# Mutating a minibinder against a bacterial DUF4160 protein

The target is a bacterial DUF4160 domain-containing protein, possibly a single domain of it.

Target sequence: MPTVFQDGPYSFVFFSSDQGEPPHIHVKRERQIAKFWLNPTSLAKNRGFKEHELNEIGRLVVKHQKPLLEAWHDYFGS

Starting binder sequence: MSVDVEKLKKDFRGKTFASAEDMMAEGFRIIRGAAKDLSEDEIAQAEFLFEDKAERKAETMSPREALEEAFDEALELVREKLEAKER

A model of the two together, with the target as the first chain:
Amino acid sequence: MPTVFQDGPYSFVFFSSDQGEPPHIHVKRERQIAKFWLNPTSLAKNRGFKEHELNEIGRLVVKHQKPLLEAWHDYFGS
Amino acid sequence: MSVDVEKLKKDFRGKTFASAEDMMAEGFRIIRGAAKDLSEDEIAQAEFLFEDKAERKAETMSPREALEEAFDEALELVREKLEAKER
């Protein structure tokens, strides 16, 4: 499970079990994990983040969307 | 203590639950127990995988079947992580 990058307290990672799904990214901090679709960006699932944290993370996902999409396609070969 | 992932999968499929919510709660309990020697980050990942896959699979199969398959995947992740620590 490679970390794509770190931004502030948040790690942006791909899980190896992601084949067959549309492009997405997992965002982790401590025990909290959220999944965001990348095309278009939207929250798919949240476990443990509070609303204000999700708003902050959402802005970061939008900011990094293009490099995250490029990394997704590089990692999963599409 | 060694973890017998295949026994845990078989036992989970053999249990009776009053609801999908109860089945999911039991799945979380078993996953955390099986992963007790992993980091909290790795445990959280296994729990997230279980819940997310169960929700996704339930779009195309029964909630019970979805939970069974998601549980199998989550325990395979736990096994992989435990085996990686042995190396």

Every structure and binding outcome described here is predicted by computation, and none has been measured.

Design 1. The mutation Phe48→Asn, in binder helix 3, replaces a ring that lies against target residues Phe15, His26, Ile33, Ala34, Lys35, Lys45 and Arg47. In silico, the mutant greatly underperforms the starting sequence, which remains the working design. No reliable binding mode emerges, probably because a small polar amide cannot cover the nonpolar surface formed by the target's rings and aliphatic side chains.

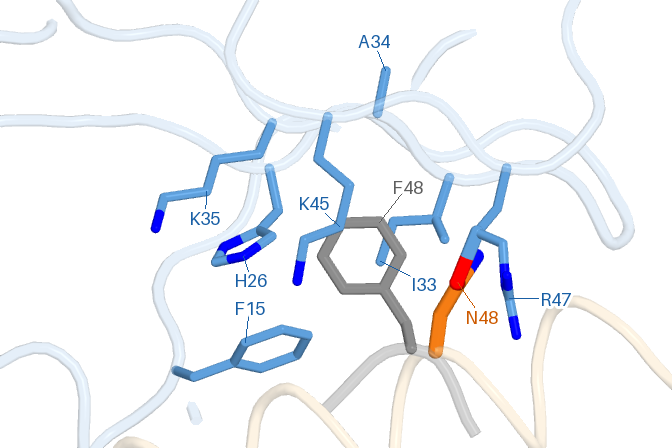
Phe48→Asn near target Phe15, His26, Ile33 and Lys35, with the old side chain gray, the new one orange and target residues blue. Dashes in these pictures mark polar contacts in a single prediction; a bond that most other predictions lack is treated as absent in the text.

Design 2. Lys10→Arg changes a helix 1 residue with no lasting target contact, while Arg56→Tyr removes a positive charge near target Lys35. The pair performs about as well as the working design in silico and is not kept. Tyr56 rests against target Glu21, Pro22 and Trp37, and binder Gln45 gains a hydrogen bond to target Lys28. These contacts look useful, so they leave the lack of improvement unexplained.

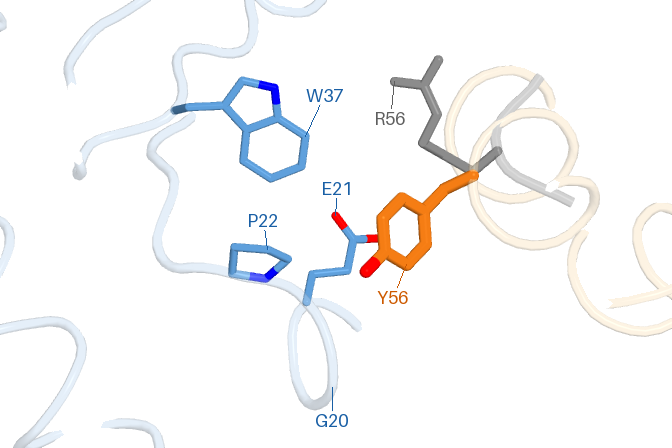
Arg56→Tyr beside target Gly20, Glu21, Pro22 and Trp37.

Design 3. Glu40→Lys and Glu51→Phe replace acids that form salt bridges with the target, Glu40 with Arg31 and Glu51 with Lys45 and Arg47. This design underperforms by a wide margin in silico and cannot be placed confidently on the target. Lys40 may repel its former partner, and Phe51 has no charge to pair with, but the two effects cannot be separated.

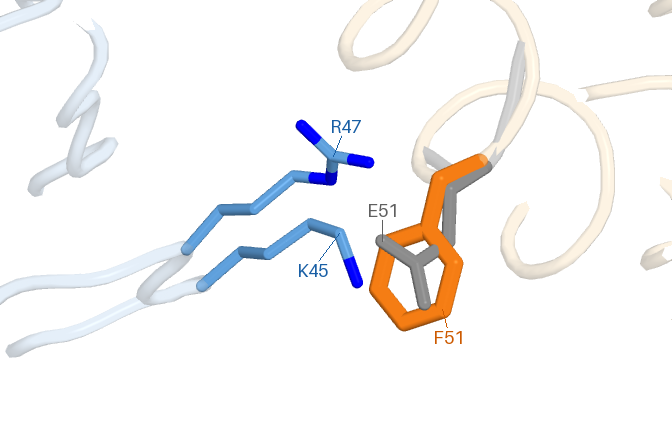
Glu51→Phe, laid onto the earlier design's pose, near target Lys45 and Arg47.

Design 4. Asp52→Glu lengthens an acid that pairs with target Lys35, touches Lys45 and sits near the like charge of Glu21. The result underperforms in silico. Glu52 keeps these neighbors, but binder Glu40 loses its packing against target Arg31, and binder Arg32 comes close to that same arginine. The extra methylene may shift the binder into a less favorable position.

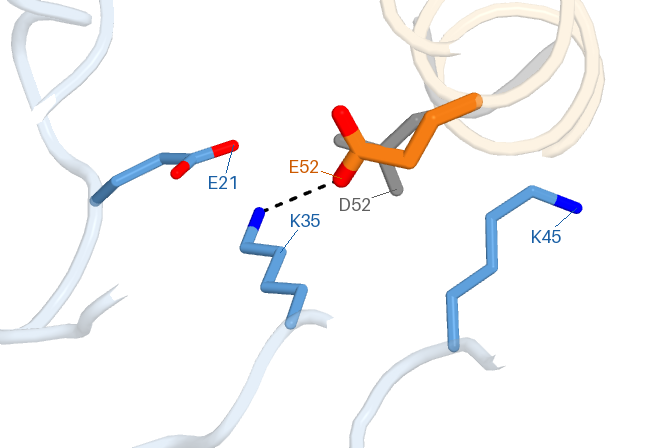
Asp52→Glu among target Glu21, Lys35 and Lys45.

Design 5. Phe48→Thr puts a short, branched side chain where the ring meets target Phe15, His26, Ile33 and their neighbors. It falls far short of the working design in silico, with no dependable model of the complex. Threonine is likely too small and polar to stand in for the ring.

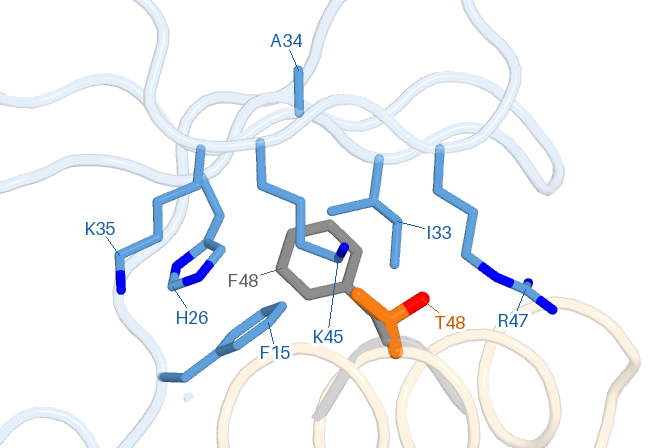
Phe48→Thr, overlaid on the earlier design's pose, with target Phe15, His26, Ile33 and Lys35.

Design 6. Glu51→Gln neutralizes the partner of target Lys45 and Arg47, and Arg56→Gln neutralizes the charge near target Lys35. Together they severely underperform in silico, leaving the binder's position uncertain. Glutamine resembles glutamate in shape but cannot form a salt bridge, so charge at position 51 plausibly matters, although the other mutation may share responsibility.

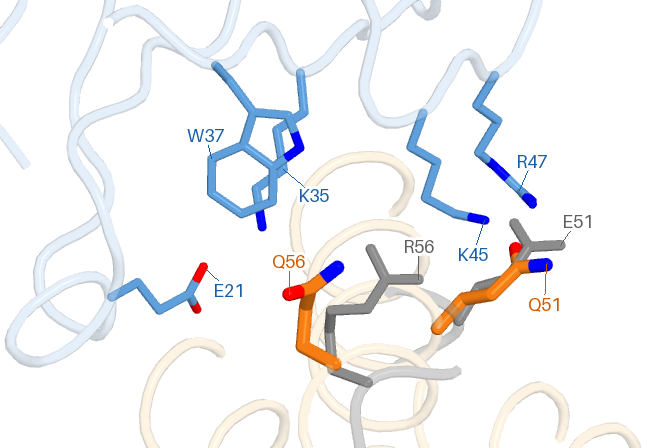
Glu51→Gln and Arg56→Gln with target Glu21, Lys35, Trp37, Lys45 and Arg47.

Design 7. Glu40→Asp shortens the acid paired with target Arg31, and Phe48→Leu replaces the ring beside target His26 and Ile33. In silico the combination underperforms heavily and yields no convincing complex. Leucine is hydrophobic but lacks the ring's breadth, and aspartate may not reach the arginine; either could contribute.

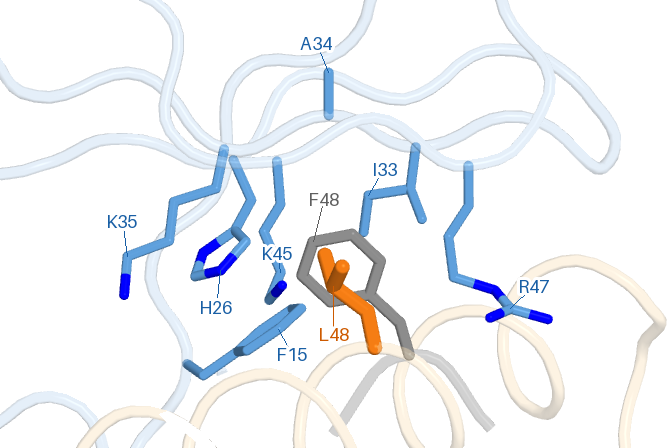
Phe48→Leu near target Phe15, His26, Ile33, Lys45 and Arg47.

Design 8. Phe48→Ile offers a branched hydrocarbon to the target patch around Phe15, His26 and Ile33, which the ring covers. The mutant underperforms in silico, and its placement is unresolved. Hydrophobicity alone appears insufficient here, perhaps because isoleucine holds its bulk near the backbone and has less reach.

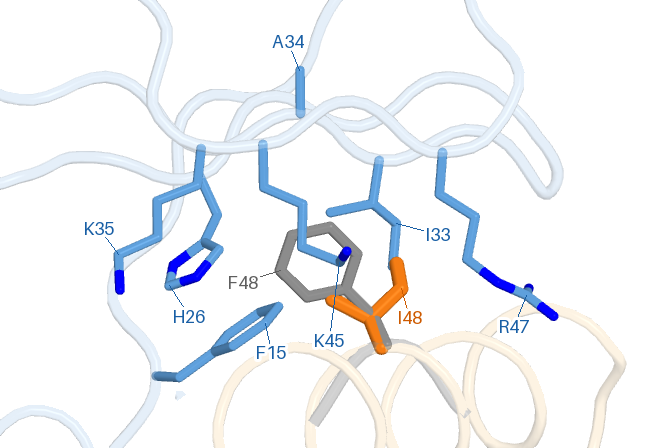
Phe48→Ile, superimposed on the earlier design's pose, with target Phe15, His26, Ile33 and Lys35.

Design 9. Glu40→Ser removes the acid facing target Arg31, while Glu55→Lys reverses the charge paired with target Lys45. The working design, still the starting sequence, outperforms this pair in silico. The mutant has no well-defined binding mode. Loss of attraction to the target's basic residues is a reasonable explanation, though neither mutation is tested alone.

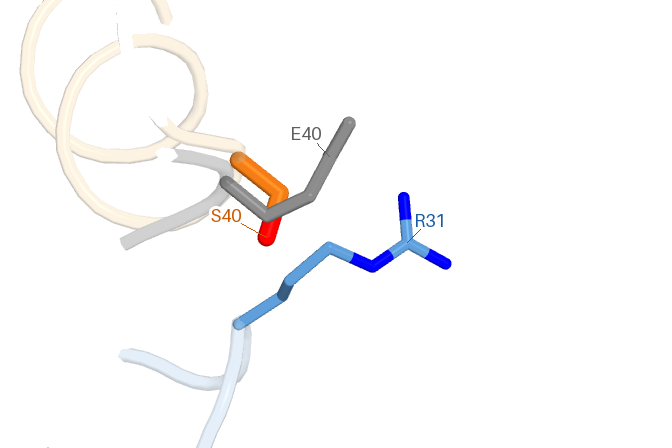
Glu40→Ser beside target Arg31.

Design 10. Glu51→Asp shortens the acid that bridges target Lys45 and Arg47, and Glu73→Leu changes a helix 4 residue without a persistent target contact. This combination outperforms in silico and becomes the working design. Asp51 preserves the salt bridges and now also packs against target Arg47, as does binder Phe28, while Leu73 makes no steady contact. The shorter acid may allow a closer fit, but an indirect benefit from Leu73 is also possible.

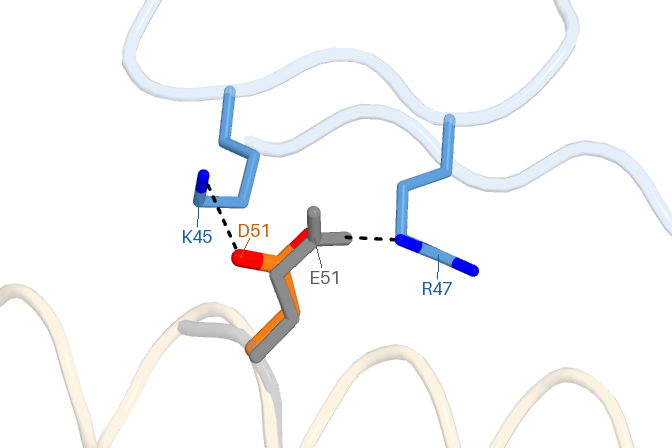
Glu51→Asp with target Lys45 and Arg47.

Design 11. Leu77→His places a polar ring in binder helix 4, where leucine has no regular contact with the target. It underperforms in silico and is set aside. His77 reaches target Met1, but binder Phe28 and Asp51 stop packing against target Arg47, and binder Asp41 loses its salt bridge to target Lys28. These losses may outweigh the new packing by His77, Asp41 and Gln45 of the binder.

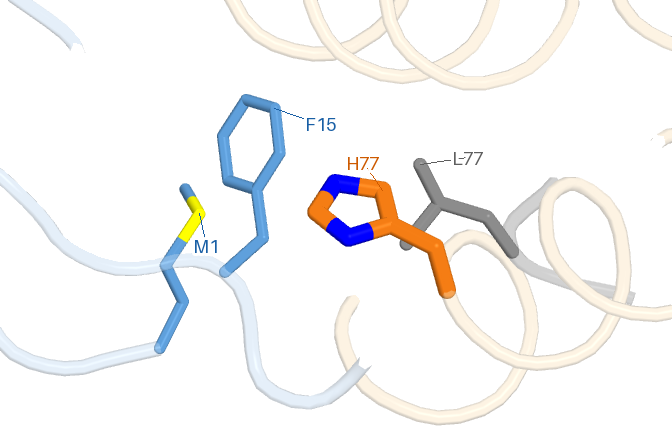
Leu77→His near target Met1 and Phe15.

Design 12. Asp41→Glu extends the helix 3 acid that pairs with target Lys28. In silico, the mutant outperforms the working design and takes its place. Glu41 gives up that salt bridge and only grazes target Glu30 and Arg31, so the contacts do not account for the gain.

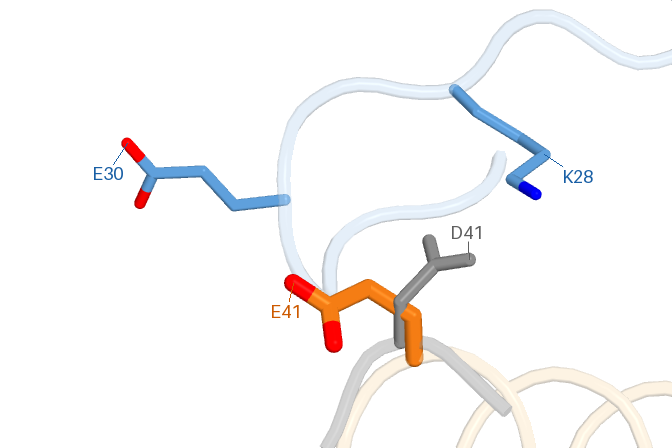
Asp41→Glu beside target Lys28 and Glu30.

Design 13. Phe48→Met replaces the ring now lying against target His26, Ile33, Ala34, Lys35, Lys45 and Arg47, and Leu77→His replaces a leucine with no steady target partner. The pair underperforms in silico. Met48 retains the ring's neighbors and adds target Phe15, while His77 finds no lasting contact. Flexible methionine seems long enough to span the patch but may fill it less firmly. His77, unfavorable alone in design 11, could also be responsible.

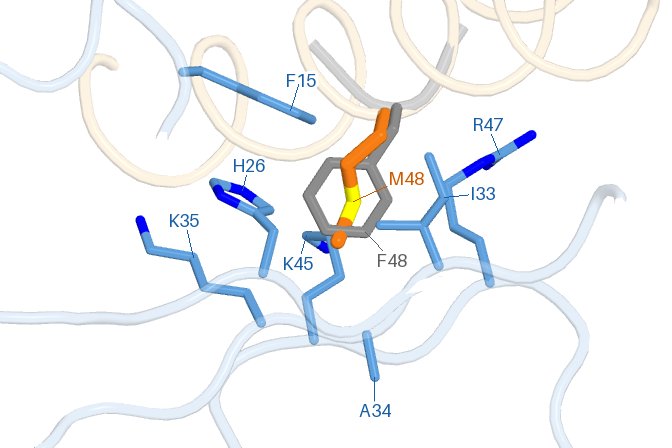
Phe48→Met among target Phe15, His26, Ile33, Lys35 and Arg47.

Design 14. Leu49→Val trims a helix 3 residue that just brushes target Ser17, and Leu77→His again changes the uninvolved helix 4 leucine. This design outperforms in silico, and both mutations are carried forward. Val49 and His77 each settle against target Phe15, and binder Glu80 gains a hydrogen bond to target Ser16, although binder Glu47 loses its salt bridge to target Arg47. The smaller valine may make room for histidine beside the target's ring, which would explain the contrast with designs 11 and 13. Valine is not tested alone, so this cooperation remains an inference.

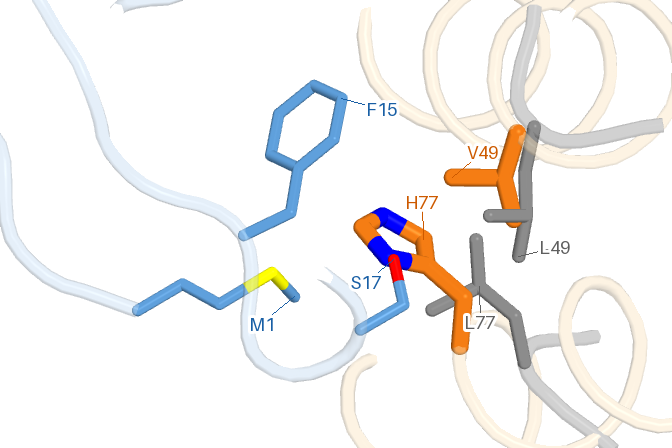
Leu49→Val and Leu77→His with target Met1, Phe15 and Ser17.

Design 15. Glu55→Met removes the acid paired with target Lys45, and Glu80→Gln neutralizes the hydrogen-bond partner of target Ser16. The mutant underperforms sharply in silico. Gln80 keeps the hydrogen bond, whereas Met55 touches the lysine without a salt bridge, and binder Phe48 and Asp51 lose some packing. The lost charge pair is the more visible cause and agrees with design 9, but the charge at position 80 may matter too.

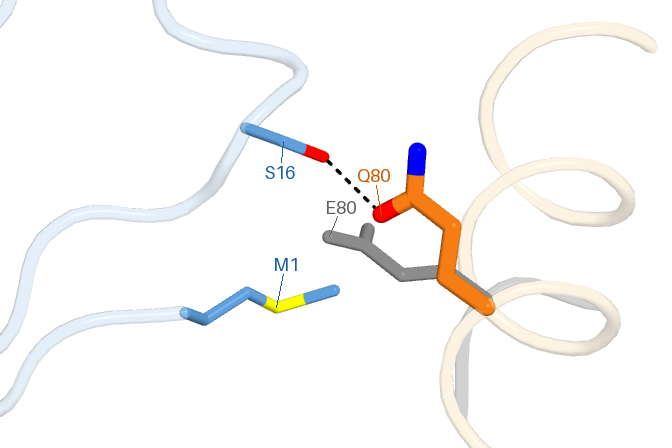
Glu80→Gln near target Met1 and Ser16.

Design 16. Glu47→Asp shortens an acid in slight contact with target Arg47. Lys53→Arg enlarges a base that hydrogen-bonds to the backbone of target Ser17 and pairs with Glu21. In silico, the pair underperforms the working design. Arg53 keeps those bonds and Asp47 makes a backbone hydrogen bond with target Arg47, but that arginine loses its packing with binder Asp51 and lies near the like charge of binder Arg32. A less favorable environment around the target arginine may explain the decline.

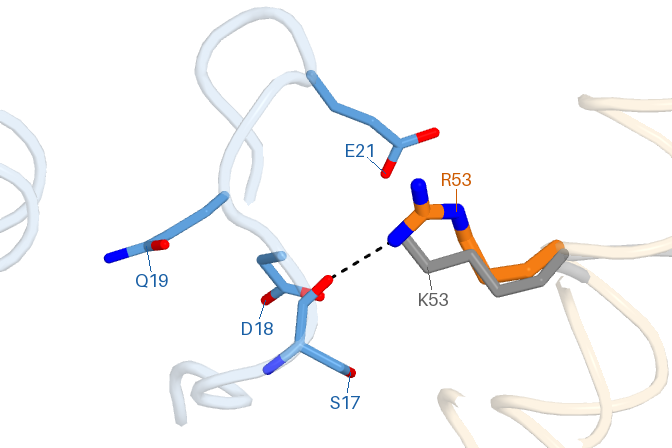
Lys53→Arg beside target Ser17, Asp18, Gln19 and Glu21.

Design 17. Ala44→Ile enlarges a residue touching target Arg31, while Arg56→Tyr replaces a side chain that rests on target Trp37 near the positive Lys35. The combination outperforms in silico and is adopted. Ile44 spans target Arg31 and Arg47, and Tyr56 lies against target Glu21, Pro22 and Trp37. Target Arg47 now forms its salt bridge with binder Glu47 instead of Asp51. Added nonpolar contact and reduced repulsion are plausible causes. Tyr56 brings no net gain in design 2, which hints at a role for Ile44, but the backgrounds differ and neither mutation is isolated.

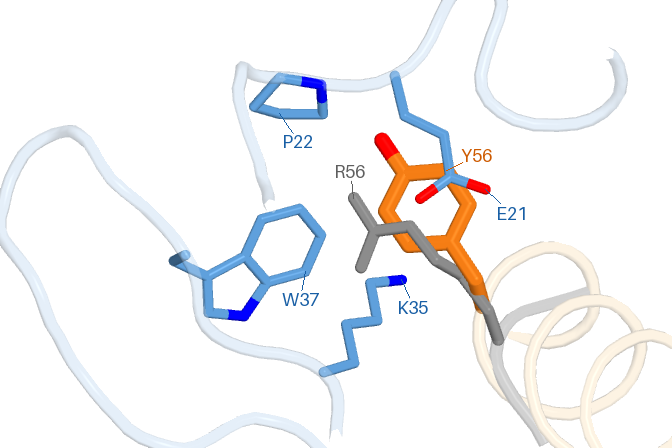
Arg56→Tyr with target Glu21, Pro22, Lys35 and Trp37.

Design 17 is the best overall and far outperforms the starting sequence in silico, with a confidently predicted interface. It carries Asp41→Glu, Ala44→Ile, Leu49→Val, Glu51→Asp, Arg56→Tyr, Glu73→Leu and Leu77→His.

Final binder sequence: MSVDVEKLKKDFRGKTFASAEDMMAEGFRIIRGAAKDLSEEEIIQAEFVFDDKAEYKAETMSPREALEEAFDLALEHVREKLEAKER

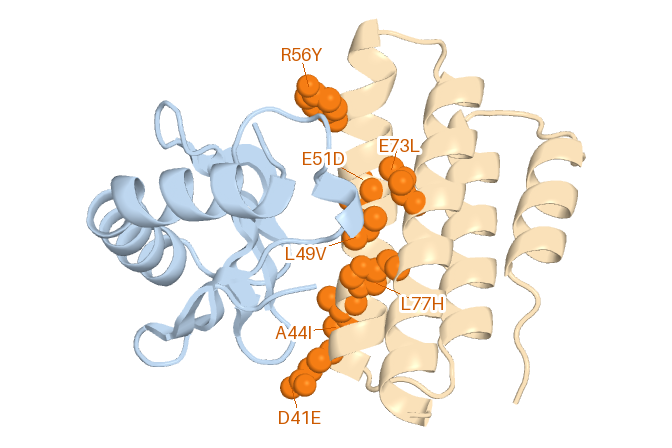
The whole final complex, with the target pale blue, the binder pale orange and side chains that differ from the start as orange spheres.

The predictions favor a binder whose helix 3 presents a large hydrophobic anchor flanked by acids. Phenylalanine is the preferred anchor at position 48, covering target His26, Ile33, Ala34 and the adjoining basic side chains. Around it, the modelled interface pairs binder Glu47 with target Arg47, binder Asp51 and Glu55 with target Lys45, and binder Asp52 with target Lys35. Binder Lys53 supplies the opposite charge for target Asp18 and Glu21. Length matters as well as charge, with aspartate favored at position 52 and glutamate at 41.

At the edges, the predictions favor added packing, though the evidence comes from paired mutations: binder Ile44 with Tyr56 at opposite ends of the site, and binder Val49 with His77 around target Phe15. They argue against smaller or nonaromatic side chains at position 48, and against His77 while Leu49 remains. Neutralizing or reversing the acids at 40, 51 and 55 is also best avoided, since every design that does so underperforms in silico, albeit always with a second mutation present.